Engineer: The target is the copper binding protein CusF from Novosphingobium flavum, possibly just one domain of it. Its site spans strands, loops and a helical stretch, and the binder is a 63-residue minibinder.

Target: MTILSLRLRAAAALVLAAAAAPALAHHSFAMFDQKQSFTVNAVITQFQWANPHCWVEADVPGGKGAHKSFPHLSLEMNGLSGLRSGGWNAKTLKPGDKVVIEYHPMRDGTAAGQLVSVKLADGRQLKAQ

Starting binder: PPKYSEREREEILRRAEGLGPDSAHALVTVAKVRLAMAEPDPDWALINAHLDQLEPVIRRAAR

How do they meet?

Analyst: Binder helix 2 lies against target M31 and W55, and helix 3 against the loop holding target P52. All structures and binding changes here are computed predictions, not observations. Mutations are always in the binder, and the best design so far is the baseline.

Engineer: What does H25Q+A31G do? In helix 2, H25 hydrogen-bonds to target Q48 and W55 and packs on that tryptophan, while A31 touches target M31.

Analyst: Predicted binding is improved, making this the baseline. Q25 keeps the bond to target Q48 and the packing on target W55, while G31 has no steady contact. Flexible glutamine may fit better than a rigid ring, but neither mutation can be credited alone.

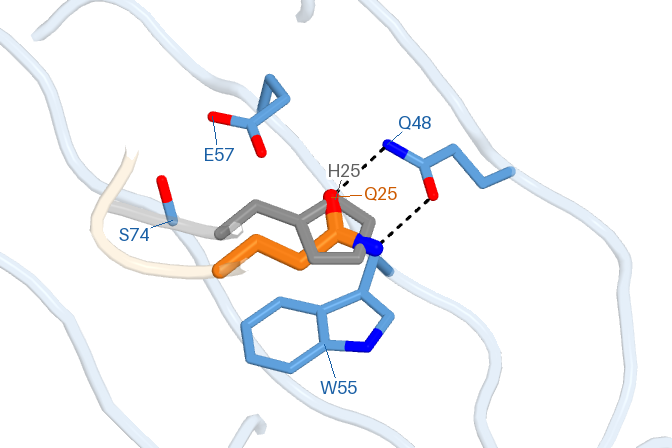
H25Q near target Q48 and W55, with the old side chain gray, the new one orange and target residues blue. The close-ups each come from a single predicted structure, whose polar contacts are dashed; the discussion ignores those that don't recur across predictions.

Engineer: And V28T? This helix 2 valine packs against target M31, W55 and M106.

Analyst: The mutant ranks lower. Threonine loses target M106, although binder L35 gains target H27. A hydroxyl in place of a methyl probably suits this greasy patch poorly.

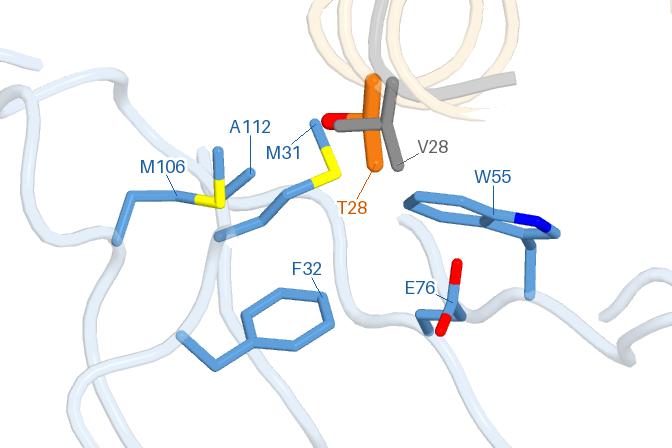
V28T among target M31, W55 and M106.

Engineer: What about V28M+L35M+Q53N? Besides the valine, that changes L35, against target S28, and helix 3's Q53, which packs on target P52 and hydrogen-bonds to the backbone of target H53.

Analyst: Predicted binding is greatly reduced. M28 trades target M31 for F32, M35 meets target L24 and H27, and N53 bonds to target N51's backbone instead. Binder positions 49 and 53 both lose target P52, so a weakened hold on that loop may contribute.

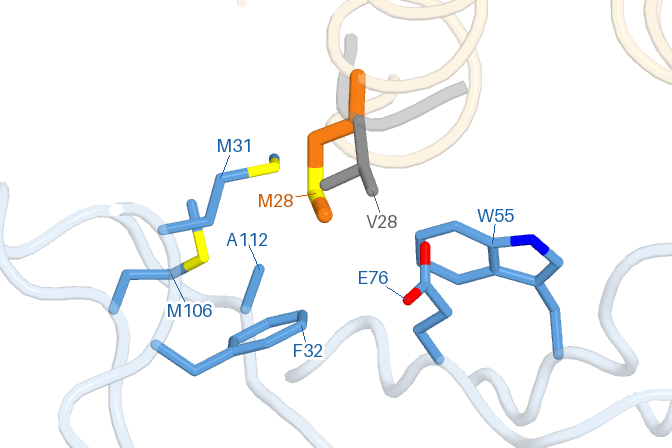
V28M near target F32, W55 and M106.

Engineer: How does Q25S fare? The glutamine engages target Q48 and W55.

Analyst: It ranks below the baseline. Serine still touches target W55 but loses the hydrogen bond to target Q48, probably for lack of reach.

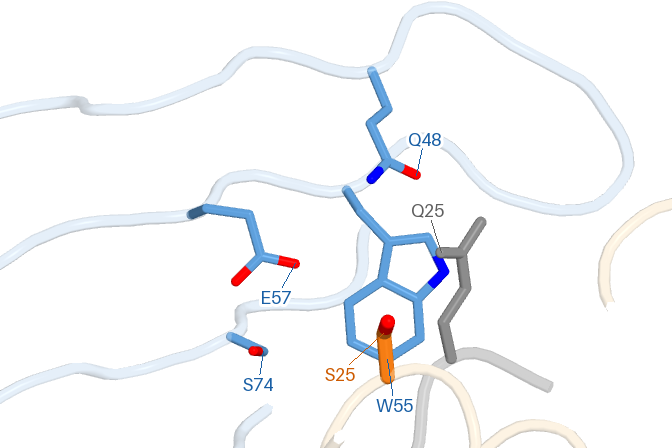
Q25S beside target Q48 and W55.

Engineer: Take Q53L, where the glutamine contacts target P52 and the backbone of target H53.

Analyst: Predicted binding is reduced. Leucine keeps the proline contact, and binder H50 gains packing on target H53. But a hydrocarbon side chain cannot make the backbone hydrogen bond, which is the likely cost.

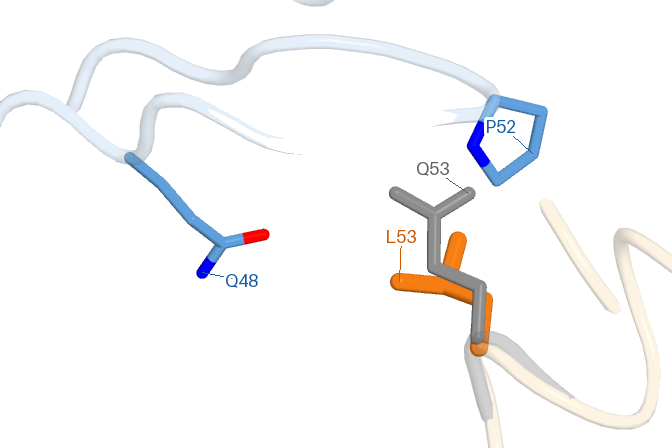
Q53L near target Q48 and P52, with the old binder laid onto the new pose.

Engineer: Consider A24I+Q25L+Q53T. A24 in helix 2 grazes target S74, T110, A111 and A112, Q25 bonds to target Q48, and Q53 to target H53's backbone.

Analyst: This ranks far lower, with no reliable binding pose to read contacts from. Replacing both glutamines while adding bulk at 24 could be responsible, but the effects cannot be separated.

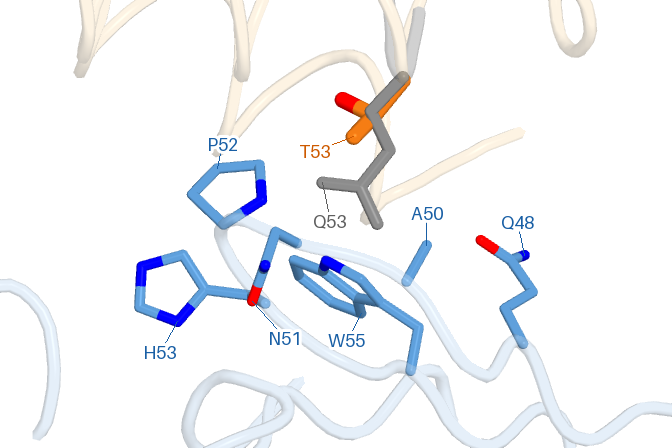
Q53T near target P52 and H53, with the mutant laid onto the baseline's pose.

Engineer: What happens with R60K? This helix 3 arginine rests against target Q46.

Analyst: Predicted binding is essentially unchanged, so the baseline stays. Lysine hydrogen-bonds to target Q46, and either long, positive side chain seems acceptable.

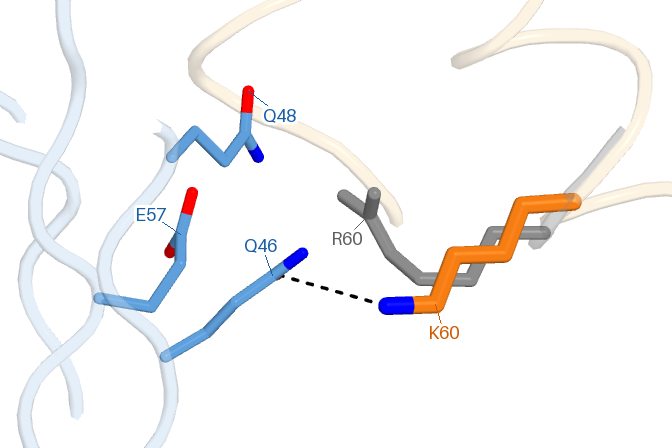
R60K near target Q46 and Q48.

Engineer: And K32E? The helix 2 lysine hydrogen-bonds to target H53 and forms a salt bridge with target E76.

Analyst: The mutant ranks higher and becomes the baseline. Both interactions disappear, E32 sits near the like charge of target E76, and binder L35 gains target H27. The contacts do not explain the gain, though it suggests the salt bridge is dispensable.

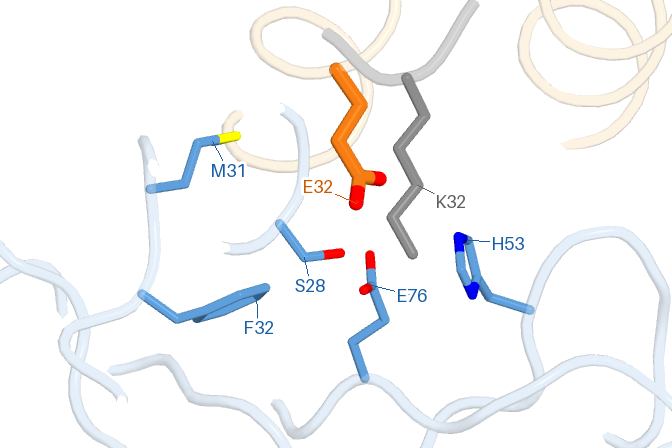
K32E near target H53 and E76.

Engineer: What of Q25G+E39Q+A49W? Q25 engages target Q48 and W55, loop residue E39 touches target H27, and A49 in helix 3 meets target P52.

Analyst: Predicted binding is sharply reduced, and the binder's placement becomes uncertain. Glycine removes a contacting side chain and can loosen a helix, while tryptophan may crowd the proline. Either could contribute.

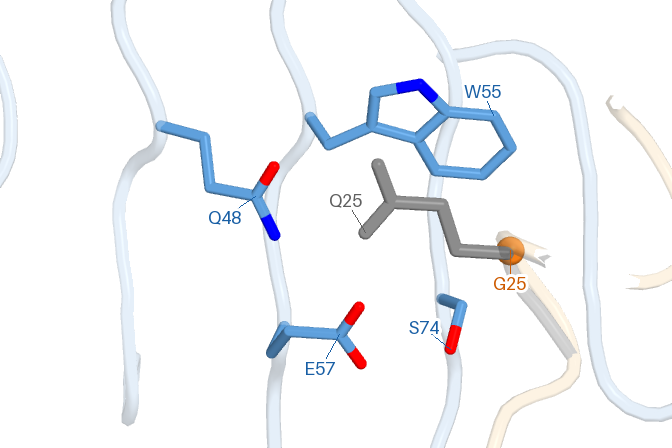
Q25G near target Q48 and W55, with the mutant laid onto the baseline's pose.

Engineer: How about E32D+L35M? E32 lies near target E76, and L35 packs against target H27 and M31.

Analyst: It falls far below the baseline. D32 packs on and hydrogen-bonds to target H27 but stays near target E76, while M35 loses target M31. That lost packing, or aspartate's weaker helix preference, may outweigh the new bond.

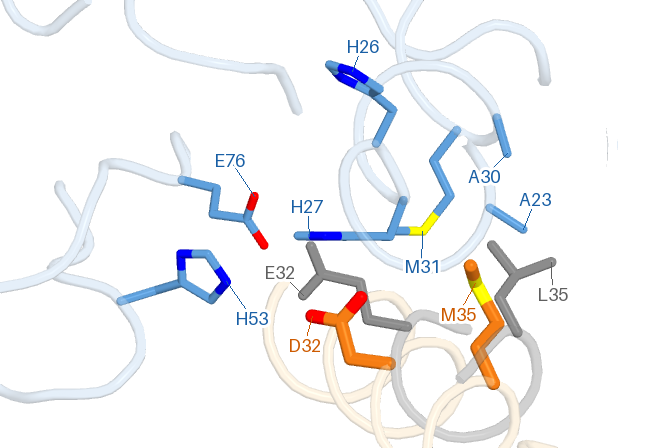
E32D+L35M near target H27, M31 and E76.

Engineer: Take Q25N+E39I+L46Y. Q25 bonds to target Q48, E39 lies against target H27, and L46 in helix 3 just brushes target P52.

Analyst: Predicted binding is reduced. N25 keeps only target W55, and I39 and Y46 merely skim target H27. Binder H50 gains packing and a hydrogen bond with target H53, evidently without making up the difference.

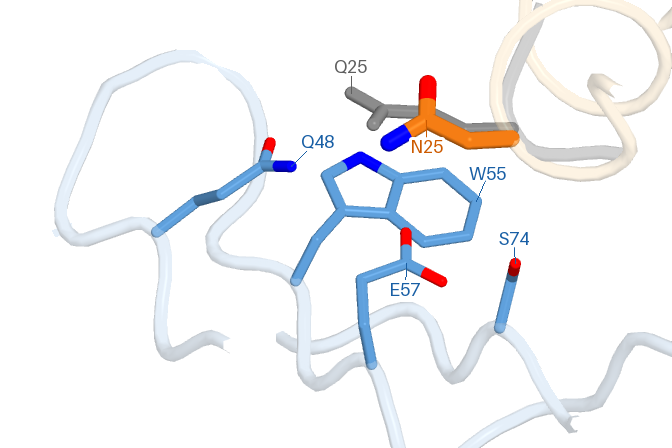
Q25N beside target Q48 and W55.

Engineer: And Q25N alone, shortening the side chain that meets target Q48 and W55?

Analyst: That ranks far lower. Yet asparagine packs on target W55 and hydrogen-bonds to target Q48 and E57, so the contacts do not explain the loss. Glutamine's extra length may allow better geometry, and more hydrogen bonds need not mean a better design.

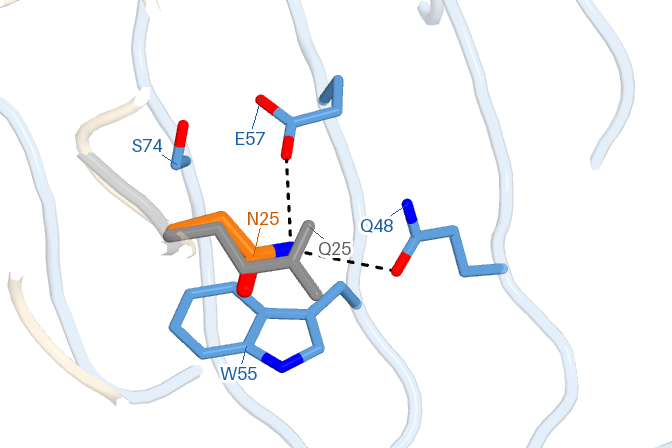
Q25N among target Q48, W55 and E57.

Engineer: What does L27Q do? This helix 2 leucine has no steady contact with the target.

Analyst: Predicted binding is improved, and the mutation is carried forward. Q27 has no lasting contact either, and binder V28 loses target M31. The benefit may lie within the binder, since the interface offers no explanation.

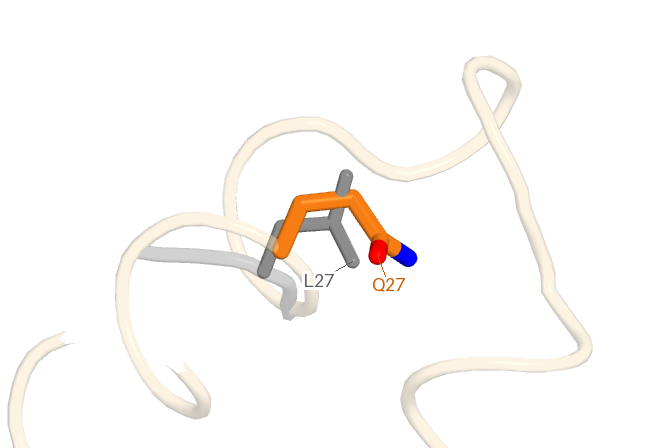
L27Q, with no target residue close enough to be drawn.

Engineer: What about E39W, where the loop glutamate only grazes target H27?

Analyst: The mutant ranks much lower. Tryptophan packs against target P22 and A23, but a large hydrophobic ring may be awkward on this loop.

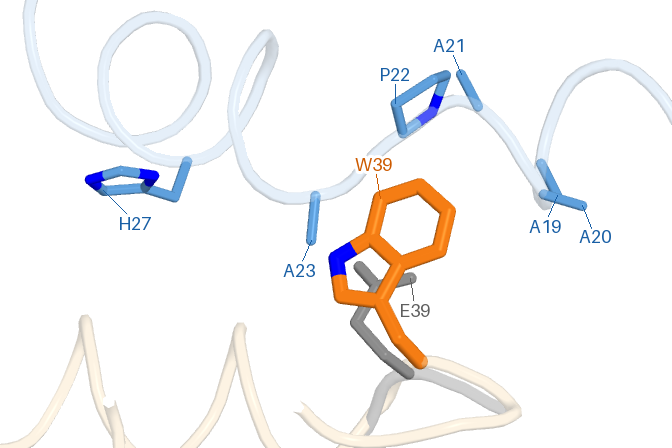
E39W near target P22, A23 and H27.

Engineer: Consider E39D+H50E+R60E. E39 skims target H27, H50 in helix 3 packs on target P52, and R60 brushes target Q48.

Analyst: It ranks higher, and all three mutations enter the baseline. E50 keeps target P52 and adds a hydrogen bond to target H53. D39 grazes target H26, and E60 has no steady partner. The new bond is a plausible reason, but no mutant isolates it.

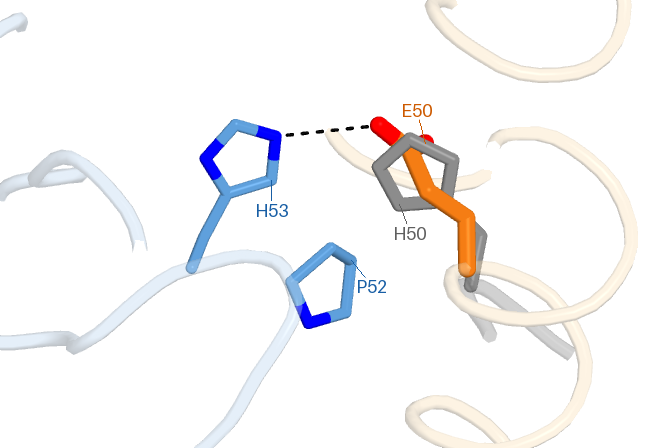
H50E beside target P52 and H53.

Engineer: How does G31Q+Q53S fare? G31 hardly touches target M31. Q53 now bonds to target Q48, as well as holding target P52 and H53's backbone.

Analyst: Predicted binding is strongly reduced. Q31 packs on target M31 and bonds to target D108, and binder E32 and L35 gain packing. But S53 only brushes target P52, and losing glutamine's bonds may outweigh those additions.

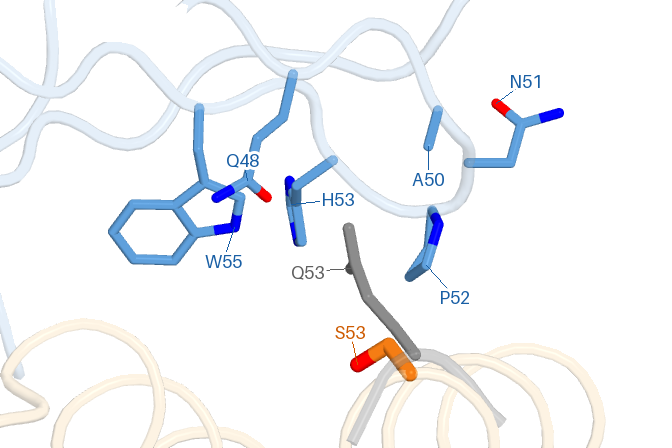
Q53S near target Q48, P52 and H53.

Engineer: And Q53L on this baseline, where the glutamine links target Q48, P52 and H53?

Analyst: Here it ranks far lower. Leucine holds no steady contact, though binder L35 gains target H27. The penalty is larger than before, perhaps because the glutamine now has more to lose.

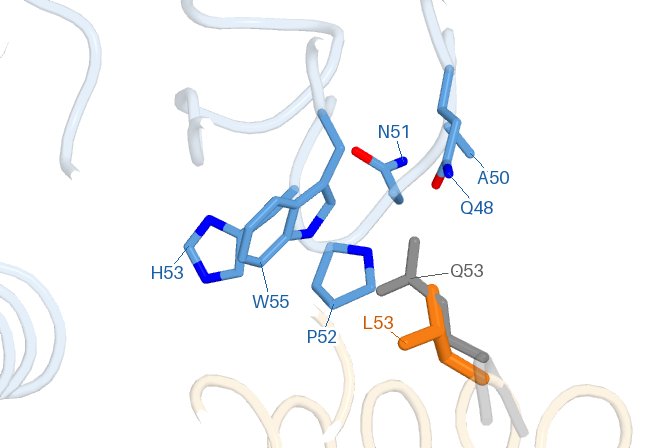
Q53L near target Q48, P52 and H53.

Engineer: What of Q25T+L46I? Q25 meets target Q48 and W55, and L46 packs on target P52.

Analyst: Predicted binding is greatly reduced. T25 keeps target W55 but bonds to target E57 instead of Q48, and I46 loses the proline. Both new side chains branch close to the backbone, which may fit these helical positions poorly.

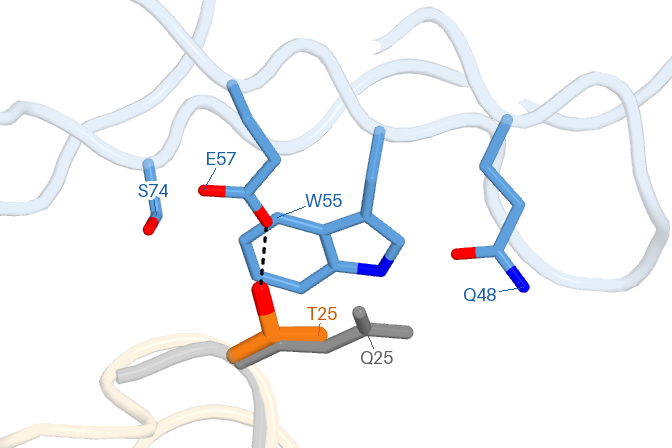
Q25T among target Q48, W55 and E57.

Engineer: And V28A+E32D+Q53M? V28 packs on target W55 and M106, E32 neighbors target E76, and Q53 engages target Q48, P52 and H53.

Analyst: The mutant ranks much lower and has no dependable pose. Alanine offers less packing surface and methionine lacks glutamine's amide, but the loss cannot be pinned on one mutation.

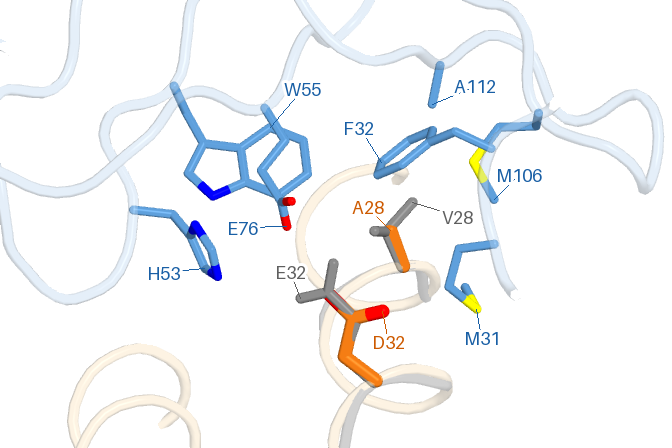
V28A+E32D near target W55, E76 and M106, with the mutant laid onto the baseline's pose.

Engineer: Which design is best overall?

Analyst: The one carrying H25Q+L27Q+A31G+K32E+E39D+H50E+R60E. It ranks far above the start, with a confidently predicted interface.

Final binder: PPKYSEREREEILRRAEGLGPDSAQAQVTVGEVRLAMADPDPDWALINAELDQLEPVIREAAR

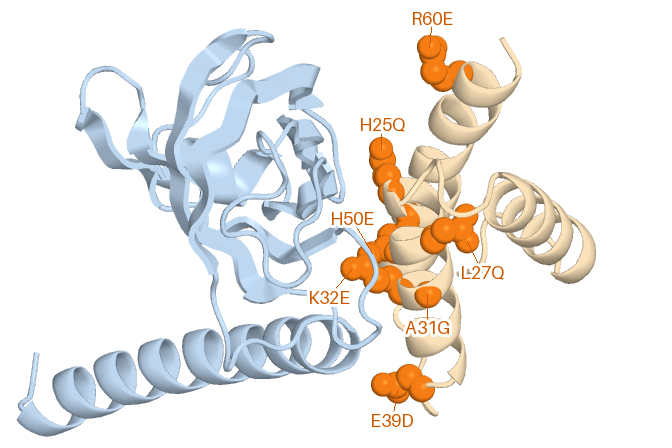
The final complex, with the target pale blue, the binder pale orange and side chains that differ from the start as orange spheres.

Engineer: So what does this target want from a binder?

Analyst: The predictions favor glutamine at binder positions 25 and 53. Both hydrogen-bond to target Q48, with Q25 packing on target W55 and Q53 holding target P52 and H53's backbone. They favor hydrophobic valine at 28, against target W55 and M106. L35 covers target M31, while L46, A49 and E50 gather around target P52, with E50 also bonding to target H53. Glutamate is preferred over lysine at 32 despite target E76, and glutamine over leucine at 27, away from the interface.

The predictions disfavor shortening Q25, or putting leucine at 53, threonine at 28 or tryptophan at 39. Aspartate at 32 is suspect too, though it appears only alongside other mutations.